# A nanobody at the surface of a Hint domain

The starting design was a 117-residue nanobody set against a patch, made mostly of loops, on a Hedgehog/Intein (Hint) domain-containing protein from Sulfitobacter sp. JL08. All structures and outcomes here were predicted by computer, and none was measured.

Target sequence: MDAGTRIEIAKGWRSAGQLCAGDLVHTLDGGLVPVLTARSRQMPRYACDLWFIPQGALNNCDAVRITSAQSLLISHSMCYALFGTPDVLVQARAMAGFRGITSGAGLAATHLVELAFEQEEVIFAQSGTLLHCPAASGKSDGFFRTLSYGEARALLTLMSGNHYAPDLAA

Starting nanobody: QVQLQESGGGLVEAGGSLRLSCLGSGLISSLIPMGWFRQAPGKEREFVASIFLNDGITNYADSVKGRFTISRDNAKNTVYLQMSSLKPEDTAVYYCAGRVLYRGRVWGQGTQVTVSS

Computed backbone of the complex, before any changes:
Amino acid sequence: MDAGTRIEIAKGWRSAGQLCAGDLVHTLDGGLVPVLTARSRQMPRYACDLWFIPQGALNNCDAVRITSAQSLLISHSMCYALFGTPDVLVQARAMAGFRGITSGAGLAATHLVELAFEQEEVIFAQSGTLLHCPAASGKSDGFFRTLSYGEARALLTLMSGNHYAPDLAA
Amino acid sequence: QVQLQESGGGLVEAGGSLRLSCLGSGLISSLIPMGWFRQAPGKEREFVASIFLNDGITNYADSVKGRFTISRDNAKNTVYLQMSSLKPEDTAVYYCAGRVLYRGRVWGQGTQVTVSS
């Protein structure tokens, strides 16, 4: 994620670039959980494509800037019937055109941060956008359902206002 | 609260088989997947297998694919791990775990599996 991304902590918000190992972060499932690793890197201008989530697209009060591989947690009333779980992981690369989400070459904001925990966690970014963070081991615990690109596009099409959407997560 | 109770661990010879069971009790309607993890002495806990309770979709670690089978009996609130072609490297404490929506992970106490050569 972009280092300027504001992450919910115990008493307010902190930029991802200011988080260190041992810092407590609000997680969807685990309450306050310490960051195990925080890795940052500087990317040259035009070195990577960024996905831009405009304000309000995923319950965010400000735009979110993430990489194509960043997974987000999506809840929808149809996820249970379609995928056997109330929430799913969708990679940013699958979200192009959904609610104004776009991708482009990084013109600025080249400082990227990756947060990892003892186990996979979901954190709150720019208020209500739900970002998936891996376990520091790099192993999945198999407790999140990750959609294929095709499955993600189908879900996002359902969510695009062709249907009544009573319960949308970030 | 959700509680998990493992059973079926023990000593077995290499090439043998063992079946682990995990019984869920309490607010089990909030369990989405259940799974098995293991921890060998001096090693980190590692994922073994998981199953989504509503549709039965399974996931396996590469080290156990083709040898272990996870299954469920929702009427009994039980998840099973059938272990076959056991190797000394499978020796570990095996933990049952589940994801409880918005409450985190729930863990059992663990059951010892020892594979002798």

Residues are numbered sequentially along each chain, without an antibody scheme, and belong to the nanobody unless marked as the target's.

Target F143 lay at the centre, surrounded by the nanobody's P33, F37, S50, F52, A97, R99 and R105. Salt bridges flanked it, joining R99 to target D29 and D87, R105 to target D141, and D55 to target R145. Each mutant was made from, and compared with, the best design so far, called the baseline.

## The charged rim

R103I, in CDR3, left the modelled interaction about as strong as before, and the baseline stayed. The arginine had only grazed target D29, and the isoleucine made no lasting contact, so there was apparently little to lose.

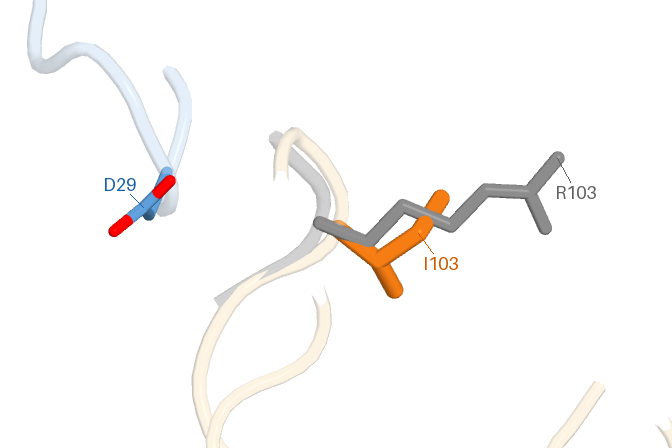
R103I near target D29, with the old side chain in gray, the new one in orange and the target in blue. Throughout, dashed lines are the polar contacts of just the one model drawn; only those that persist from model to model count as bonds in the text.

With I57Y, in CDR2, the modelled interaction got stronger, and this mutant became the baseline. Isoleucine had hardly reached target R145, whereas tyrosine rested against it. An aromatic ring offers a broad face to an arginine's flat, positively charged end, which may explain the gain.

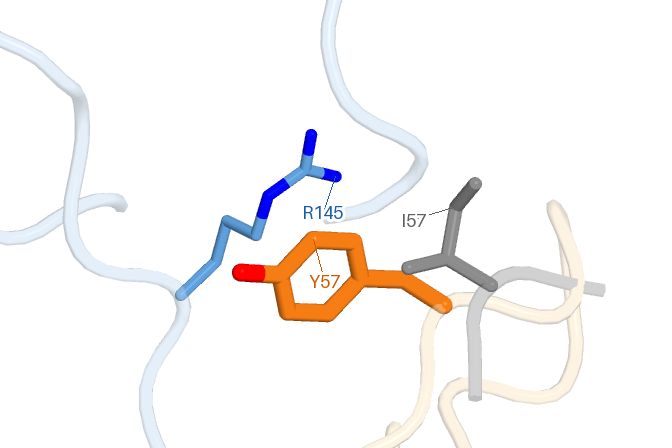
I57Y beside target R145.

R105N weakened the modelled interaction and was dropped. This CDR3 arginine had lain against target Q119 and F143 and hydrogen-bonded to the backbone of target E120. Asparagine still touched target F143 and formed a hydrogen bond to target Q119, but the backbone bond disappeared, as did F52's contact with target F143. Arginine's reach and charge probably suited this acidic neighbourhood better.

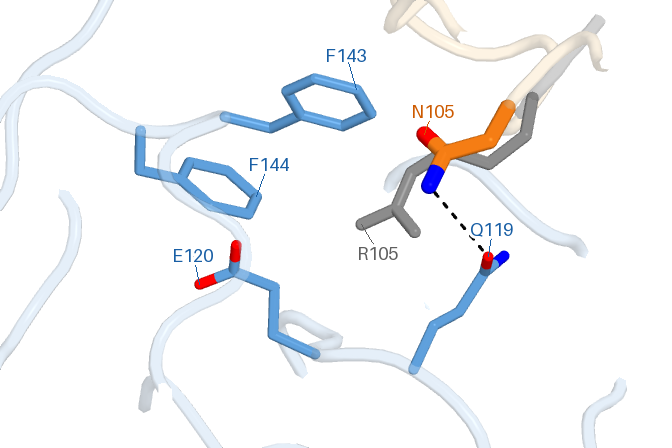
R105N with target Q119, E120, F143 and F144.

## The pocket around target F143 and the CDR2 flank

P33W/G98Y, pairing CDR1 and CDR3 mutations, made the modelled interaction far weaker and was discarded. Tryptophan kept proline's contact with target F143 and added packing and a backbone hydrogen bond at target G142. Tyrosine found no stable partner where glycine had brushed target F143.

The nanobody shifted: R105 gained a salt bridge to target E121 and W107 met target F143, but framework residues F37 and F47 left target D141, and S50 left target F143. Crowding is a plausible cause, though this mutant could not assign it to either mutation.

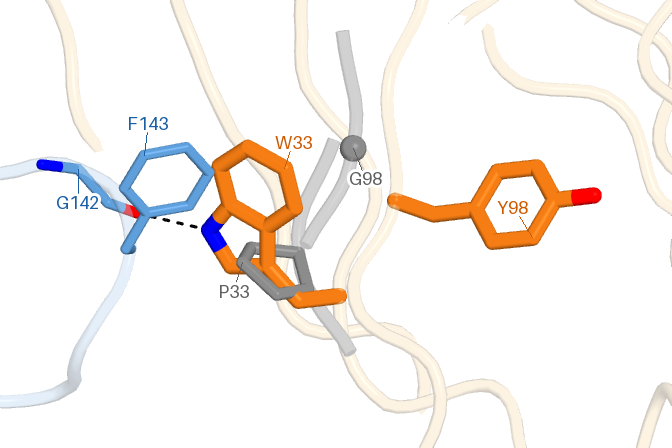
P33W/G98Y with target G142 and F143.

N54V, in CDR2, made no appreciable difference to the modelled interaction and was not kept. Valine lay against target Y80 and G84 just as asparagine had, suggesting that this spot did not require a polar side chain.

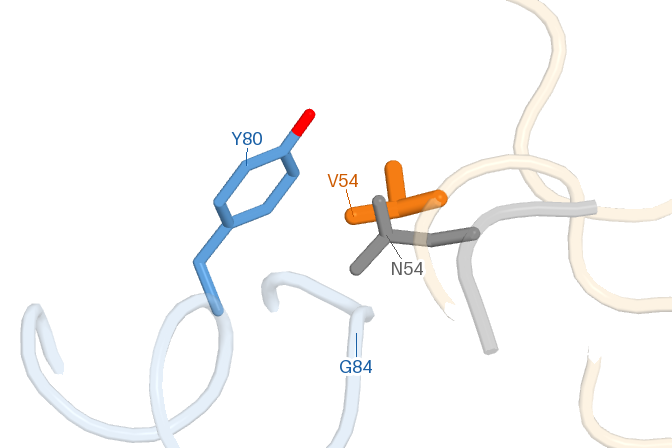
N54V beside target Y80 and G84.

With G98L, the modelled interaction became far weaker, so glycine stayed. Both residues only skimmed target F143, and the changes appeared elsewhere. L31 met target Y80 and R99 packed against target D29, while I32 lost target P86 and both P33 and S50 lost target F143. A side chain at the base of CDR3 may have displaced the neighbours that formed the pocket.

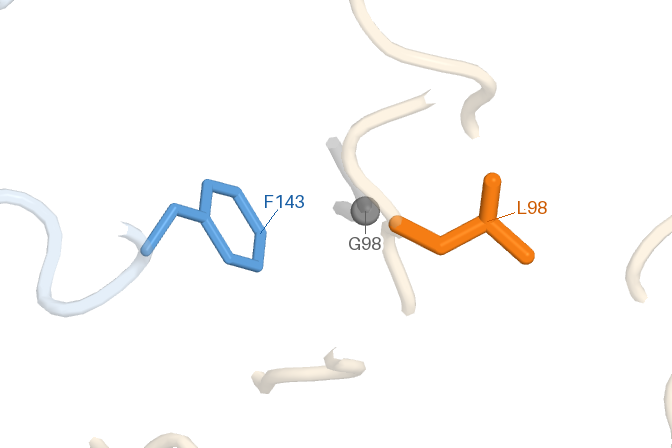
G98L near target F143.

F52W gave a weaker modelled interaction and was set aside. This CDR2 phenylalanine had contacted target T85, F143, F144 and R145; tryptophan kept them all and added target G142. The contacts alone do not explain the loss, although the larger ring may have fitted less comfortably.

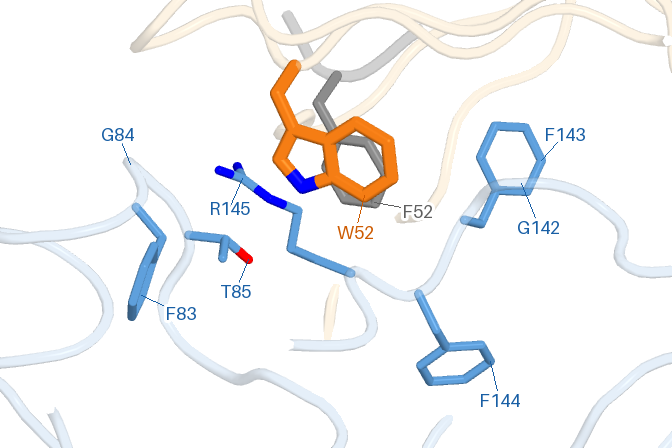
F52W among target F83 to T85 and G142 to R145.

The modelled interaction held roughly level with P33A/R103I, and the baseline did not change. Alanine took over proline's packing against target F143. Position 103, which in this baseline shared a main-chain hydrogen bond with target D29, kept it as isoleucine. R99 gained a hydrogen bond to the backbone of target F143 while Y102 lost contact with target L28, changes that may have offset each other.

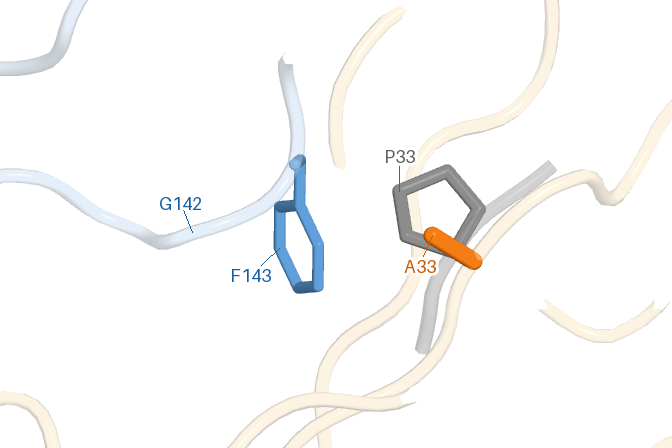
The P33A mutation of P33A/R103I, with target G142 and F143.

## Along CDR3 and across to CDR1 and CDR2

G104P strengthened the modelled interaction and joined I57Y in the baseline. Glycine had shared a main-chain hydrogen bond with target D29, whereas proline, which has no backbone NH to donate, only brushed that residue. The contacts therefore do not account for the gain. One possibility is that proline's restricted backbone held CDR3 in a shape suited to the target.

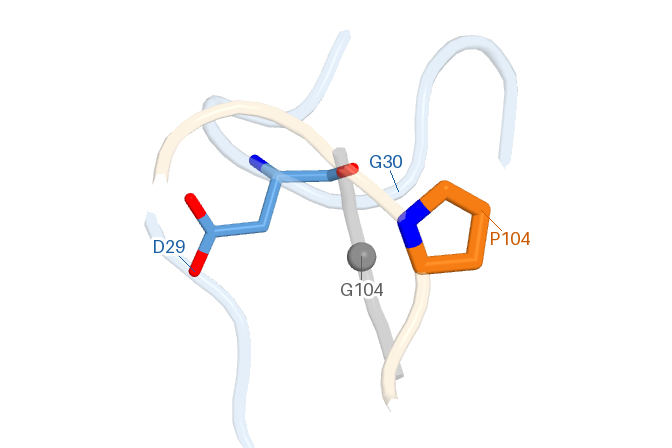
G104P beside target D29 and G30.

After G98T the modelled interaction was weaker, and the mutation was dropped. Threonine, like glycine, scarcely met target F143, but F52 lost its contact with that residue and N59 came away from target G142. As with leucine, the effect seemed indirect, pointing to a need for glycine's small size or backbone freedom.

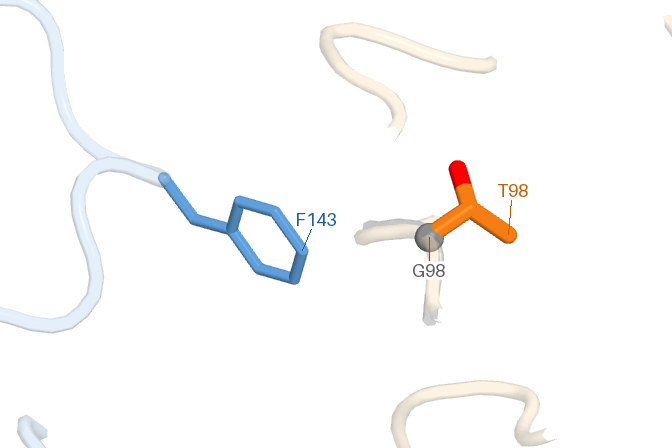
G98T near target F143.

S30G, in CDR1, left the modelled interaction essentially unchanged and was not adopted. Neither serine nor glycine engaged the target consistently. F52's contact with target F143 disappeared here too, so losing that contact did not always carry a cost.

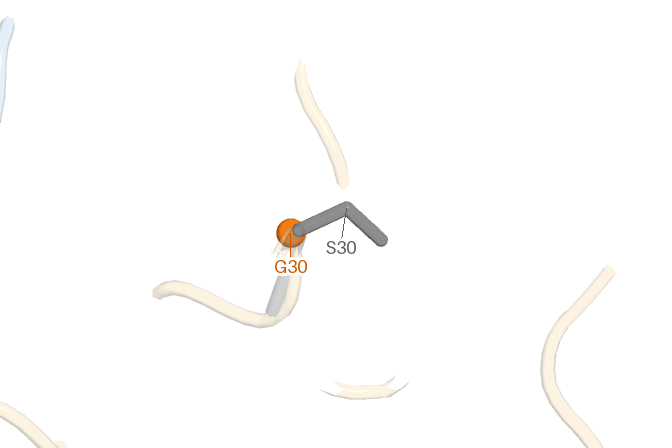
S30G, with no target residue close enough to be drawn.

G35Y/F52R weakened the modelled interaction greatly and was rejected. G35, in CDR1, had sat at the fringe of target F143, while F52 had lain against target T85 and F143 to R145. The mutant could not be placed reliably, so its contacts are unknown. Tyrosine may have crowded the pocket, and arginine may have been repelled by target R145, but their effects were not separated.

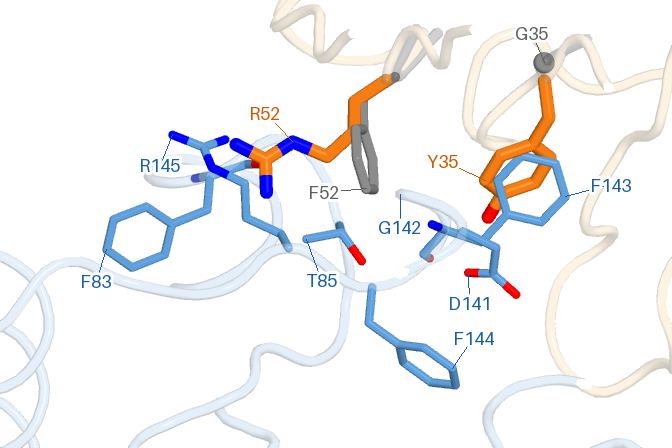
G35Y/F52R laid onto the baseline's pose, with target F83, T85 and D141 to R145.

R99N, in CDR3, produced a far weaker modelled interaction, and the baseline stood. Arginine had formed salt bridges with target D29 and D87 while lying against target F143 and F144. With asparagine, no dependable binding arrangement emerged. A short, neutral side chain presumably could replace neither the charge pairing nor the packing.

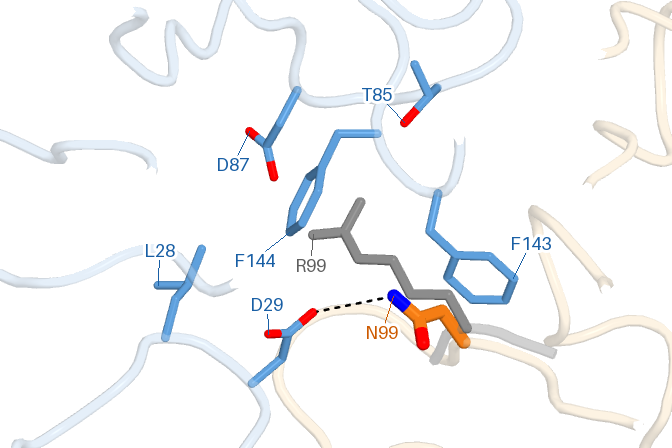
R99N with target L28, D29, T85, D87, F143 and F144.

With N54L, the modelled interaction stayed much the same, and asparagine was retained. Leucine gave up a hydrogen bond to the backbone of target Y80 but still rested on target Y80 and G84. Together with the valine result, this suggested that packing was sufficient here.

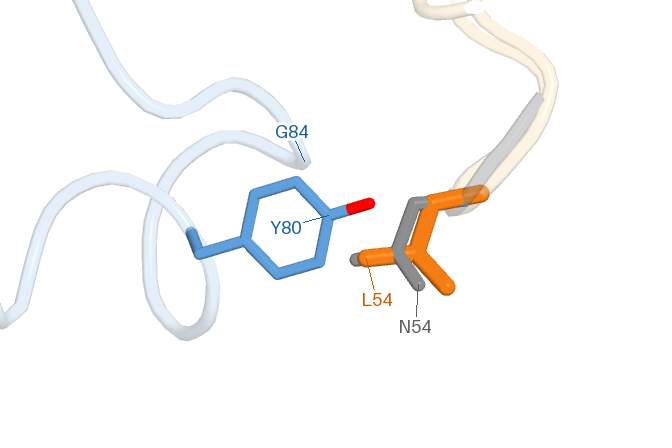
N54L beside target Y80 and G84.

## The loops facing target D29, P86 and F143

P33A/R103I, now made on the baseline containing P104, gave a stronger modelled interaction, and both mutations were carried forward. Position 33 still touched target F143, and position 103 kept its main-chain bond to target D29. R99 gained a hydrogen bond to the backbone of target F143, and R105 left target Q119 to pack and form a salt bridge with target D29. N59 lost its contact with target G142.

Neither mutation can take the credit alone. The same pair had been neutral before G104P, so its value appeared to depend on that proline, perhaps through the shape of CDR3.

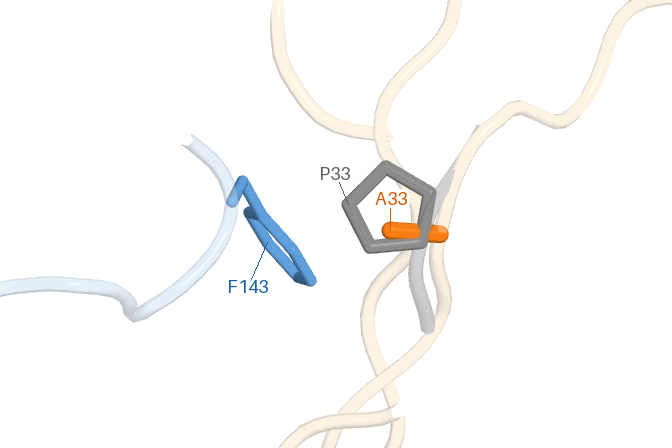
The P33A mutation of P33A/R103I, with target F143.

I32P, in CDR1, made the modelled interaction weaker and was not kept. Isoleucine had rested on target P86, while proline only grazed target T85 and P86. R99 also lost its bond to the backbone of target F143, P104 its packing with target G30, and R105 its packing with target D29. Losing a hydrophobic support in CDR1 may have loosened CDR3 as well.

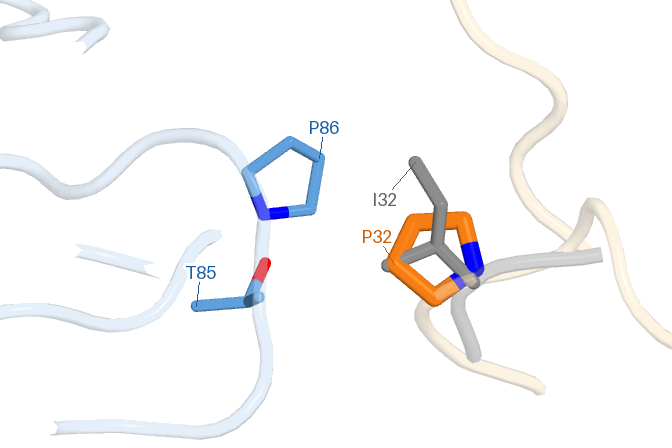
I32P near target T85 and P86.

On this baseline, F52W again weakened the modelled interaction and was dropped. Tryptophan kept phenylalanine's contacts with target F143 to R145 but lost target T85. S50 no longer packed against target G142, nor R105 against target D29. Losses in both backgrounds suggested that the site suited the smaller ring.

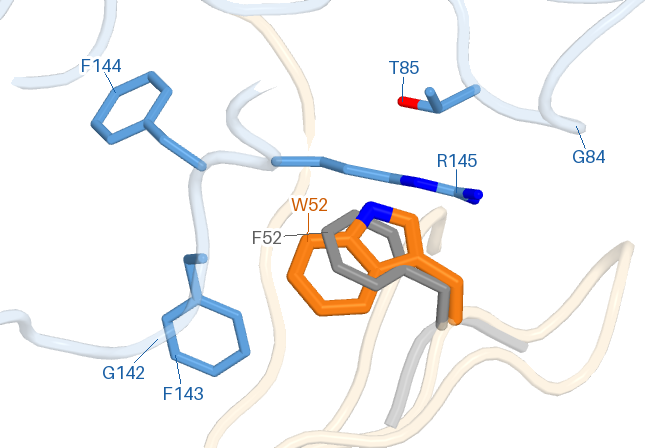
F52W among target G84, T85 and G142 to R145.

I103T had little effect on the modelled interaction, so isoleucine remained. The main-chain hydrogen bond to target D29 survived, although P104 lost contact with target G30. This position seemed to engage the target mainly through its backbone, which threonine supplied equally well.

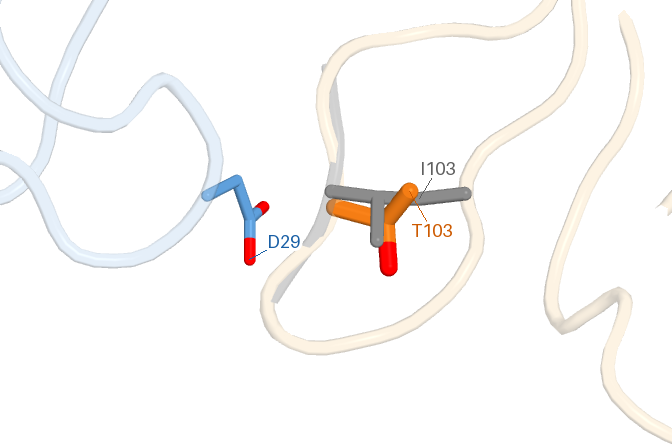
I103T beside target D29.

## The whole interface

The best design carried P33A/I57Y/R103I/G104P. Its modelled interaction was far stronger than the starting design's, and its interface was predicted with confidence.

Final nanobody: QVQLQESGGGLVEAGGSLRLSCLGSGLISSLIAMGWFRQAPGKEREFVASIFLNDGYTNYADSVKGRFTISRDNAKNTVYLQMSSLKPEDTAVYYCAGRVLYIPRVWGQGTQVTVSS

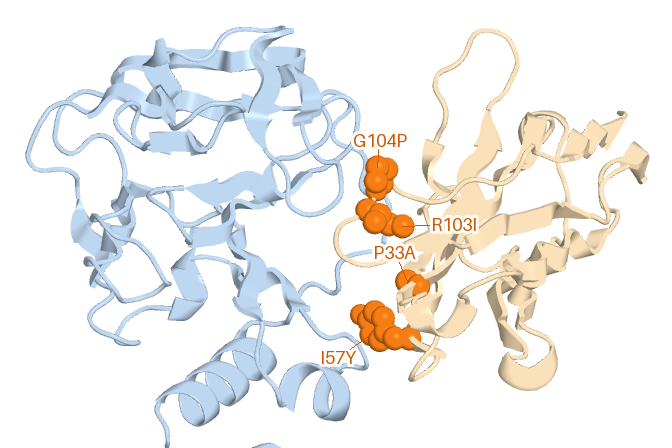
The final complex, with the target in pale blue, the nanobody in pale orange and the side chains of P33A/I57Y/R103I/G104P as orange spheres.

The predictions favored a binder that enclosed target F143 with small residues, A33, S50 and A97, and the rings of F37 and F52. They favored long, positive side chains at 99 and 105, where arginine could touch that same target ring while pairing with the acidic patch of target D29, D87 and D141. Around this core, they preferred isoleucine at 32 against target P86, tyrosine at 57 alongside D55 at target R145, and proline at 104 together with the A33 and I103 pair. Positions 30, 54 and 103 tolerated the single substitutions tried.

The changes to avoid, according to the predictions, were adding a side chain at G98, enlarging F52 to tryptophan, placing proline at 32, and replacing R105, or above all R99, with a short, neutral residue.